Student: The target is a YdhG-like domain-containing protein from Bacteroidota: MKSTDVFELVIQDFSEEIKNIAREIRNLVYKVFPEAVEVVWITQKNIGFGTGSKKKTEHFCWLMPATNHVTFGFNYGAELPDPKNLLEGTGKLFRHCKIKSIAALDNPDLIKLLKYATTYRVPTNK

The starting nanobody is: EVQLVESGGGLVQAGGSLRLSCVASGINISTSGMAWYRQPPGNERDWVATIIEDRIGYADSVKGRFTVSRDNAKNTLYLQMNSLEPEDTATYYCWDLDTDIWGQGTLVTVSS

Co-folded model of the target and the binder:
């Protein structure tokens, strides 16, 4: 029986609430883009998603658990349409939102941002 | 071809109730995420309610007053709106996650 999941190893020391938020963000990414390629940076506690494994050219979003929230980020977030101003951050391209409950993932405006991100400035996964 | 058709809008007095329908064709709503939005006159389209698989979410402004549901046999999404207020006046749209398709909308007017 295979039970090892590097994603689960990264989040294992966080509270059950934070683990559940992280899992639900991951589930949402795969629901929106079933062919997502997941890359885990264990030291940074960062999980990236893309059309391929190359962060600089193929990733469109990431998540990073924290004590009281899970950061849900978008690699090209500054350029995504965000009419509801869900994203924050001061970087050139990176933007994020702090997900403090699973209920925040029910907002379809966030889901639309993710859908746009999966095709924006990333190559097609063929 | 995917189509979403809203109906059930109309004029209602404050405190009243109304039930909206969104009939879908070309998709199976039982396996899709769906949402209701509303657009008040002169304003942007705002989220109202979402149903994705077994999870249901509401915007704070309607929580406790509105209920989203679906009838898979009729391929229809519903929005039950109770305790209506003039601020609920808007054109109501249904939206499908998988196809990113909108309906044409149904107007709800709540008079004081």
């Amino acid at each position: 029986m295979k039970s090892t999941d590097v994603f689960e190893l990264v989040i294992q020391d966080f509270s059950e609430e934070i683990k559940n938020i992280a899992r639900e963000i991951r589930n949402l990414v795969y629901k929106v883009f079933p062919e997502a390629v997941e890359v885990v940076w264990i030291t940074q506690k960062n999980i990236g998603f893309g059309t391929g494994s190359k962060k600089k050219t193929e990733h469109f979003c990431w998540l990073m658990p924290a004590t009281n929230h899970v950061t849900f980020g978008f690699n090209y977030g500054a350029e995504l349409p965000d009419p509801k101003n869900l994203l924050e951050g001061t970087g050139k391209l990176f933007r994020h939102c702090k997900i403090k409950s699973i209920a925040a993932l029910d907002n379809p405006d966030l889901i639309k941002l993710l859908k746009y991100a999966t095709t924006y400035r990333v190559p097609t996964n063929k | 071809e995917v189509q979403l058709v809203e109906s059930g809008g109309g004029l209602v007095q404050a405190g009243g109730s109304l039930r909206l329908s969104c009939v879908a064709s070309g998709i199976n709503i039982s396996t899709s995420g769906m949402a209701w939005y509303r657009q008040p006159p002169g304003n942007e389209r705002d989220w109202v309610a979402t149903i994705i698989e077994d999870r249901i979410g509401y915007a704070d402004s309607v929580k406790g007053r509105f209920t989203v549901s679906r009838d898979n046999a009729k391929n229809t999404l519903y929005l039950q709106m109770n305790s209506l207020e003039p601020e609920d006046t808007a054109t109501y749209y249904c939206w499908d996650l998988d196809t990113d398709i909108w309906g044409q909308g149904t107007l709800v007017t709540v008079s004081s």

Tutor: All structures and binding outcomes here are computed predictions, and none has been tested by experiment.

Student: Numbering each chain sequentially, the first step makes the binder edits A35->D and G57->R. What happens?

Tutor: The pair is predicted to impair binding severely. In the parent sequence, meaning the best design so far, A35 in CDR1 rests against target P108, and G57 in CDR2 grazes target D106. The variant has no reliable pose. Burying a charge beside proline could be costly, but so could fitting in arginine.

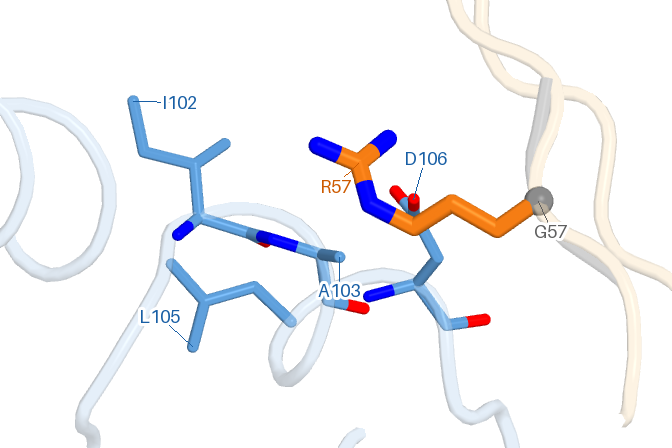
G57->R overlaid on the parent's pose near target I102, A103, L105 and D106, with the old side chain gray, the new one orange and target residues blue. These views use one predicted model apiece and draw its polar contacts as dashes; the discussion ignores those that don't recur across predictions.

Student: What about E53->D with L97->F?

Tutor: That variant is inferior by the score. Binder E53 in CDR2 only brushes target K31, while L97 in CDR3 sits against target I111 and makes a backbone hydrogen bond to target K115. The new contacts are uncertain, though a rigid ring may fit poorly where leucine sits.

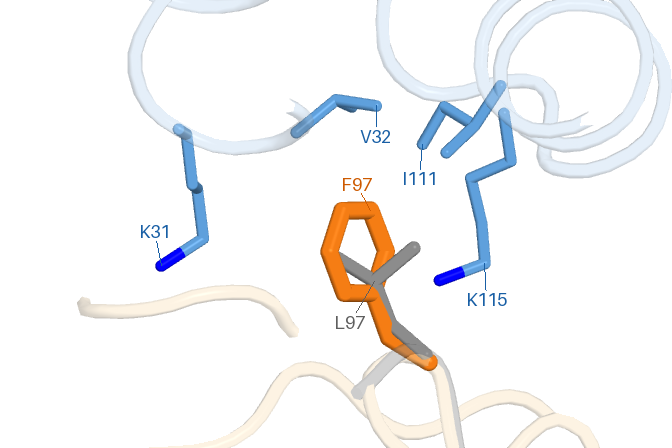
L97->F beside target K31, V32, I111 and K115.

Student: And I56->T with L97->Y?

Tutor: Predicted binding is greatly diminished, with no dependable pose. Binder I56 in CDR2 hardly reaches target D106, so I suspect the aromatic ring replacing leucine beside target I111, although the edits are not separated.

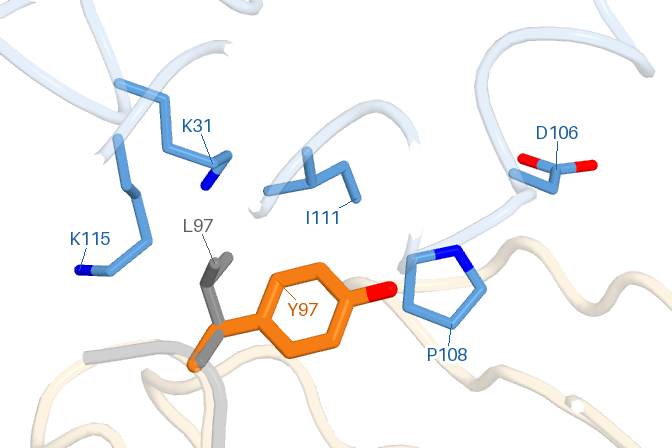
L97->Y overlaid on the parent's pose near target P108, I111 and K115.

Student: What does T50->P do alone?

Tutor: It is far inferior by the score. Binder T50 in CDR2 hydrogen-bonds to the backbone of target D106, and the variant cannot be placed with confidence. Proline lacks a backbone NH and restricts the chain, so it may distort the strand facing the target.

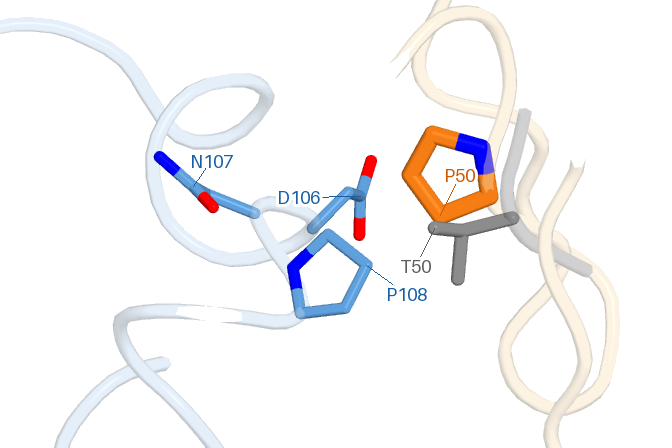
T50->P beside target D106, N107 and P108.

Student: The next step combines N28->T, E53->D and T99->N.

Tutor: Together they are predicted to impair binding heavily, and the pose becomes uncertain. Binder N28 in CDR1 and T99 in CDR3 have no consistent target partner, and E53 only skims target K31. The contacts don't explain this loss.

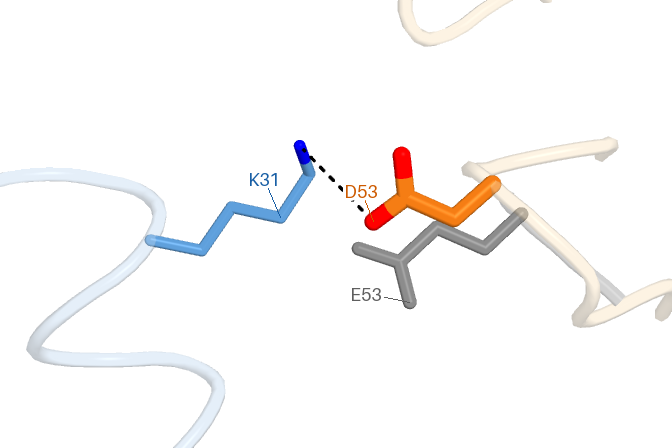
E53->D beside target K31.

Student: How does R55->L fare?

Tutor: It is predicted to diminish binding sharply. Binder R55 in CDR2 forms salt bridges with target E24 and D106 and leans on target I102. Leucine gives no trustworthy pose. It could offer a nonpolar surface, but it has no charge to pair with those acids, which probably accounts for the loss.

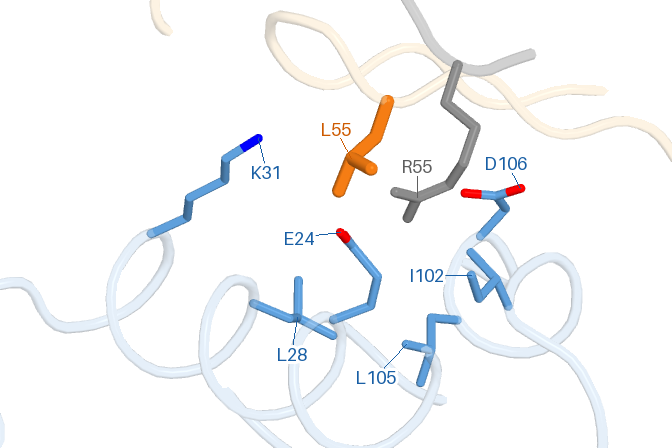
R55->L among target E24, I102, L105 and D106.

Student: What about L97->F by itself?

Tutor: By the score it is far inferior, and no clear pose emerges. This isolates the edit: phenylalanine is hydrophobic like leucine, so the trouble beside target I111 is probably size or shape. The contacts don't explain why the loss is milder when E53->D accompanies it.

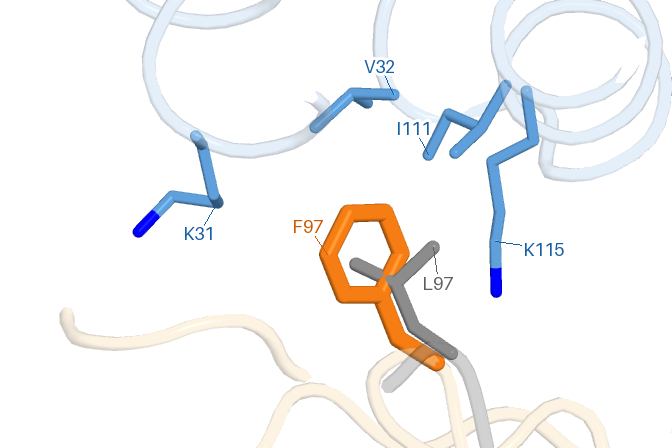
L97->F with target K31, V32, I111 and K115.

Student: And E53->R with G57->I?

Tutor: These are predicted to impair binding greatly. The parent's light touches on target K31 and D106 give way to an uncertain pose. Arginine might repel that lysine, or isoleucine might crowd the aspartate without offering a hydrogen bond.

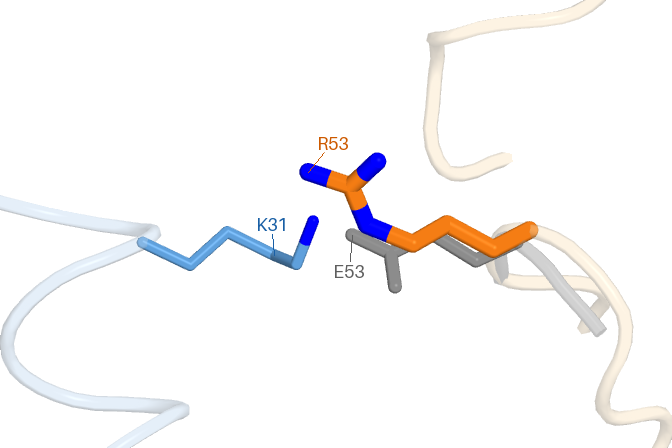
E53->R overlaid on the parent's pose near target K31.

Student: What follows from I52->W and R55->V?

Tutor: The result is much inferior by the score, with no reliable placement. Binder I52 in CDR2 lies against target K31, where tryptophan may be too large. Valine also removes the charge that pairs with target E24 and D106, which could be enough, judging from R55->L.

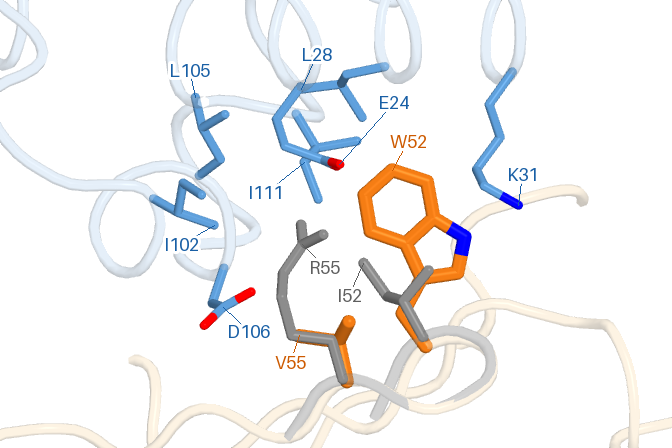
I52->W and R55->V overlaid on the parent's pose near target E24, K31, I102 and D106.

Student: How about W95->Y?

Tutor: Predicted binding is strongly diminished. Binder W95 in CDR3 spans target P108 and K112, and tyrosine's contacts cannot be assigned. Being aromatic is apparently not enough, and the broader ring system of tryptophan may be needed to cover this patch.

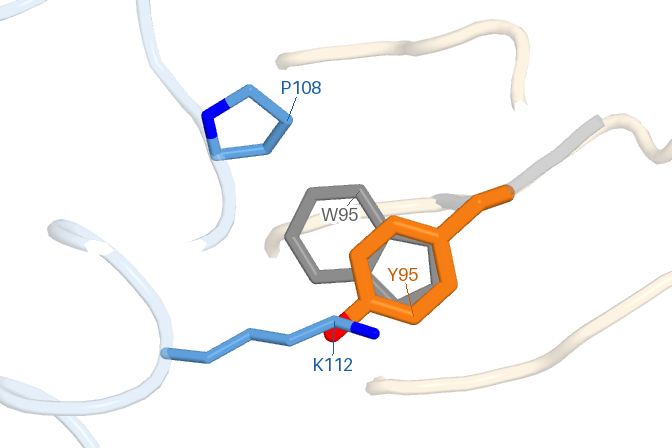
W95->Y overlaid on the parent's pose near target P108 and K112.

Student: Then comes R55->N with L97->I.

Tutor: That pair is far inferior by the score and has no settled pose. Neutral asparagine cannot reproduce the salt bridges to target E24 and D106, making it the likelier cause. Isoleucine is a milder change beside target I111, and its own effect is hidden here.

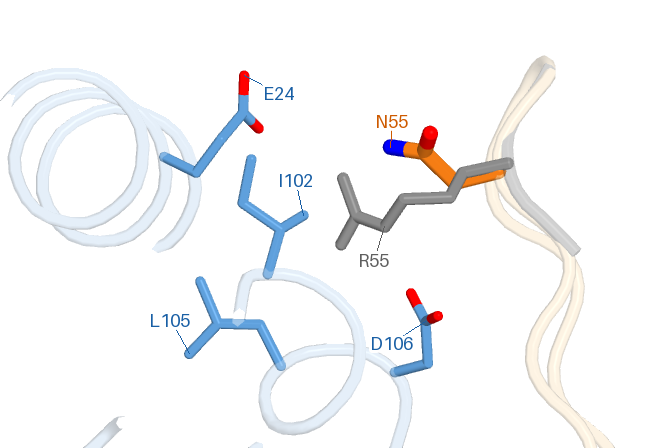
R55->N overlaid on the parent's pose near target E24, I102, L105 and D106.

Student: What do A35->M, E53->N and G57->V give?

Tutor: They are predicted to impair binding badly, so the starting nanobody remains the parent sequence. The new contacts are unresolved. Of the old residues, only binder A35 fits closely against the target, at P108, and methionine may overfill that space. The other edits could contribute too.

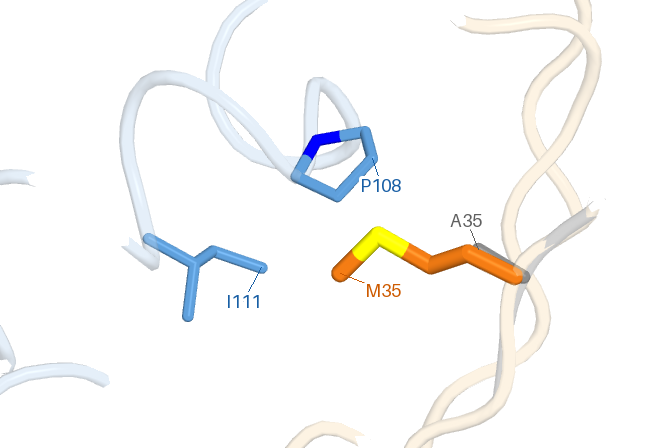
A35->M overlaid on the parent's pose near target P108 and I111.

Student: What does T50->L do?

Tutor: It is predicted to boost binding greatly, and the variant becomes the parent sequence. Threonine's hydrogen bond to the backbone of target D106 gives way to leucine nestling against target D106, P108 and I111. Filling this largely nonpolar patch seems worth more than the polar contact.

The neighbors adjust as well. Binder T31 gains a backbone hydrogen bond to target K31, binder W47 a hydrogen bond to target N107, and binder R55 one to the backbone of target L105. Meanwhile, R55 loses its packing with target I102, as binder W95 does with target P108.

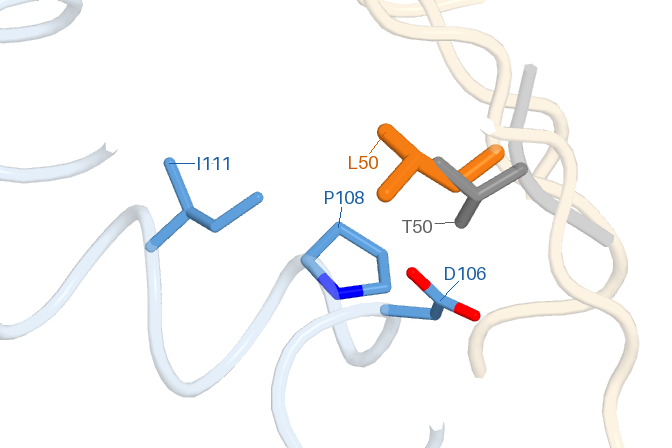
T50->L beside target D106, P108 and I111.

Student: From that parent, what about L97->R and D100->R?

Tutor: Predicted binding is severely diminished, and the pose is unclear. In the parent, binder L97 meets target I111, and D100 in CDR3 forms a salt bridge with target K112. The arginines bring positive charge toward target K112 and K115, so repulsion is plausible.

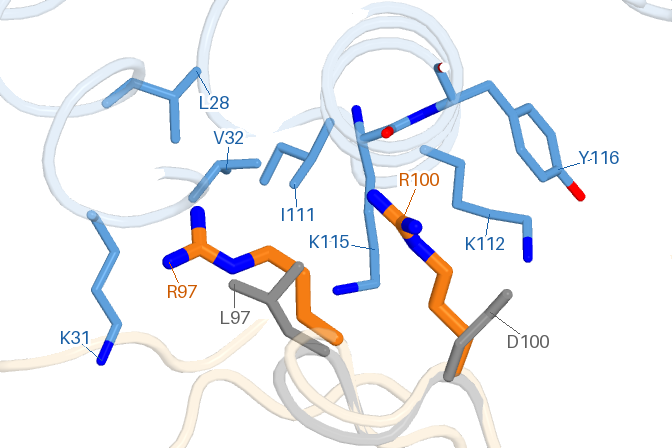
L97->R and D100->R overlaid on the parent's pose near target I111, K112 and K115.

Student: And G33->A, D98->N and D100->R?

Tutor: This variant is far inferior by the score, without a dependable pose. Binder G33 in CDR1 has no lasting target contact, D98 in CDR3 grazes target K115, and D100 pairs with target K112. Removing both acids and adding a base probably suits this lysine-rich surface poorly, though no edit is isolated.

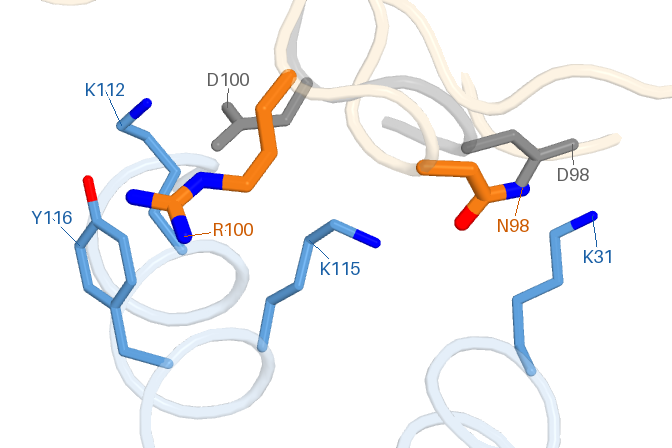
D100->R and D98->N overlaid on the parent's pose near target K31, K112, K115 and Y116.

Student: How do S32->N and G57->N fare?

Tutor: They are predicted to improve binding, and both enter the parent sequence. Binder position 32 in CDR1 makes no stable contact before or after. Where glycine hardly reaches target D106, N57 lies against it and hydrogen-bonds to the backbones of target A103 and D106. That makes its amide the likelier contributor, though the edits come together.

Elsewhere, binder R55 gains packing with target E24 and I102 but loses its hydrogen bond to target L105, and binder W95 regains target P108. Binder W47 and L50 ease away from target D106 and I111, respectively.

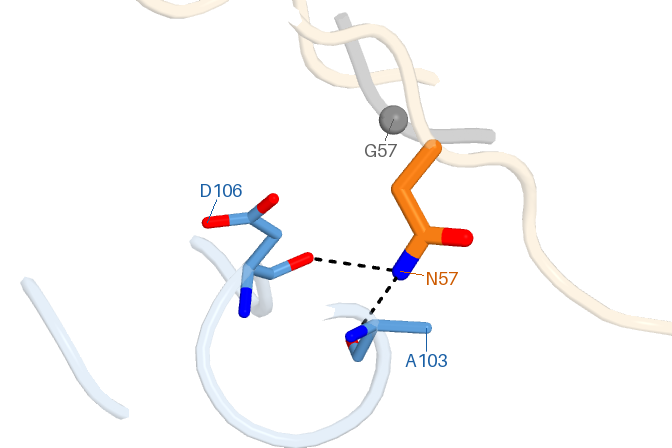
G57->N beside target A103 and D106.

Student: What happens with N57->G and D100->P?

Tutor: The pair is predicted to impair binding sharply, leaving no reliable pose. Glycine removes the amide that engages target A103 and D106. Proline removes an acid that pairs with target K112 and rests on target K115, and it may also bend CDR3. Earlier parents hold a pose with G57, so I suspect the proline adds to the damage.

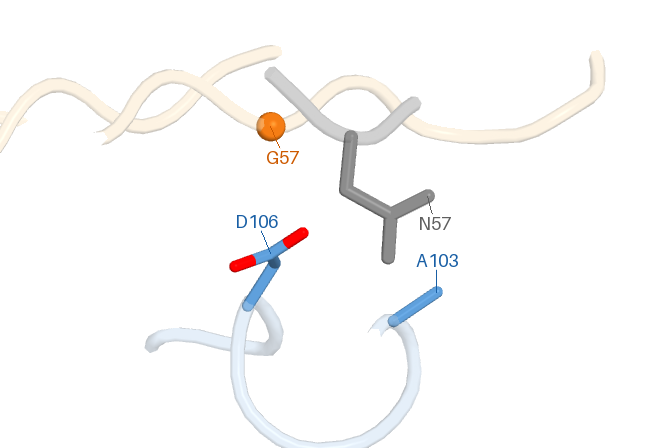
N57->G beside target A103 and D106.

Student: What about E53->L, I56->T and L97->I?

Tutor: This variant is superior by the score, and all three edits are kept. Binder L53 lies against target N27 and K31, where glutamate only brushes the lysine, perhaps because leucine suits the hydrocarbon part of that side chain. Binder position 56 has no consistent contact either way, and I97 preserves the packing with target I111 and the backbone hydrogen bond to target K115.

Binder L50 regains target I111, and W95 reaches target K115. Binder W47 loses its hydrogen bond to target N107, and D100 its salt bridge to target K112. No single edit can take the credit, but I56->T and L97->I both appear in earlier losing pairs, which shows why a poor combination does not condemn each member.

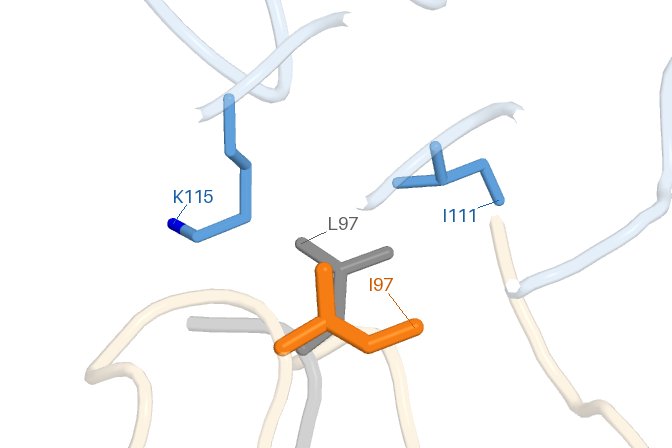
L97->I beside target I111 and K115.

Student: Which design is best overall?

Tutor: That one, which is far superior to the start by the score and has a confidently predicted interface. It carries S32->N, T50->L, E53->L, I56->T, G57->N and L97->I.

Its sequence is: EVQLVESGGGLVQAGGSLRLSCVASGINISTNGMAWYRQPPGNERDWVALIILDRTNYADSVKGRFTVSRDNAKNTLYLQMNSLEPEDTATYYCWDIDTDIWGQGTLVTVSS

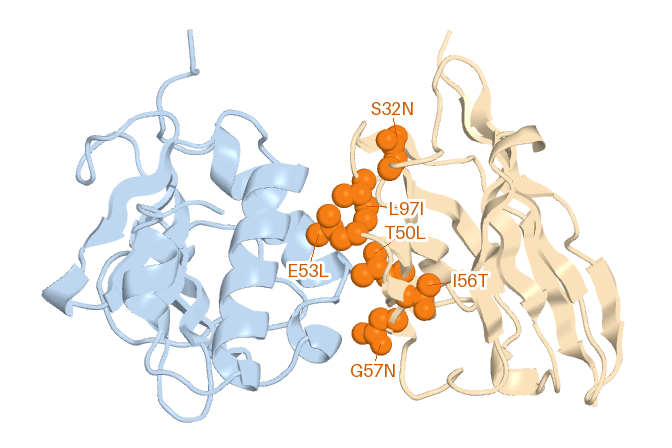
The whole final complex, with the target pale blue, the binder pale orange and side chains that differ from the start as orange spheres.

Student: So what does this target want from a binder?

Tutor: The predictions favor close nonpolar packing around target P108 and I111. On the binder, that means leucine at 50, the only gain traced to a single edit, along with tryptophan at 95, leucine or isoleucine at 97, and probably a small residue at 35. Framework residues Y37 and W47 also enclose target P108.

Around that center, they favor matched polar groups. Binder R55 pairs with target E24 and D106, N57 bonds to the target backbone, and Y37 bonds to target D109. Binder E44 and D46 pair with target K84, though no step tests them, while binder D98 and L53 meet target K31 through charge and packing, respectively.

The predictions disfavor proline at binder position 50, uncharged replacements at 55, tyrosine at 95 and aromatic rings at 97. Less certainly, because those edits come in combinations, they also disfavor bulk or charge at 35, proline at 100, and arginines in CDR3 facing the target's lysines.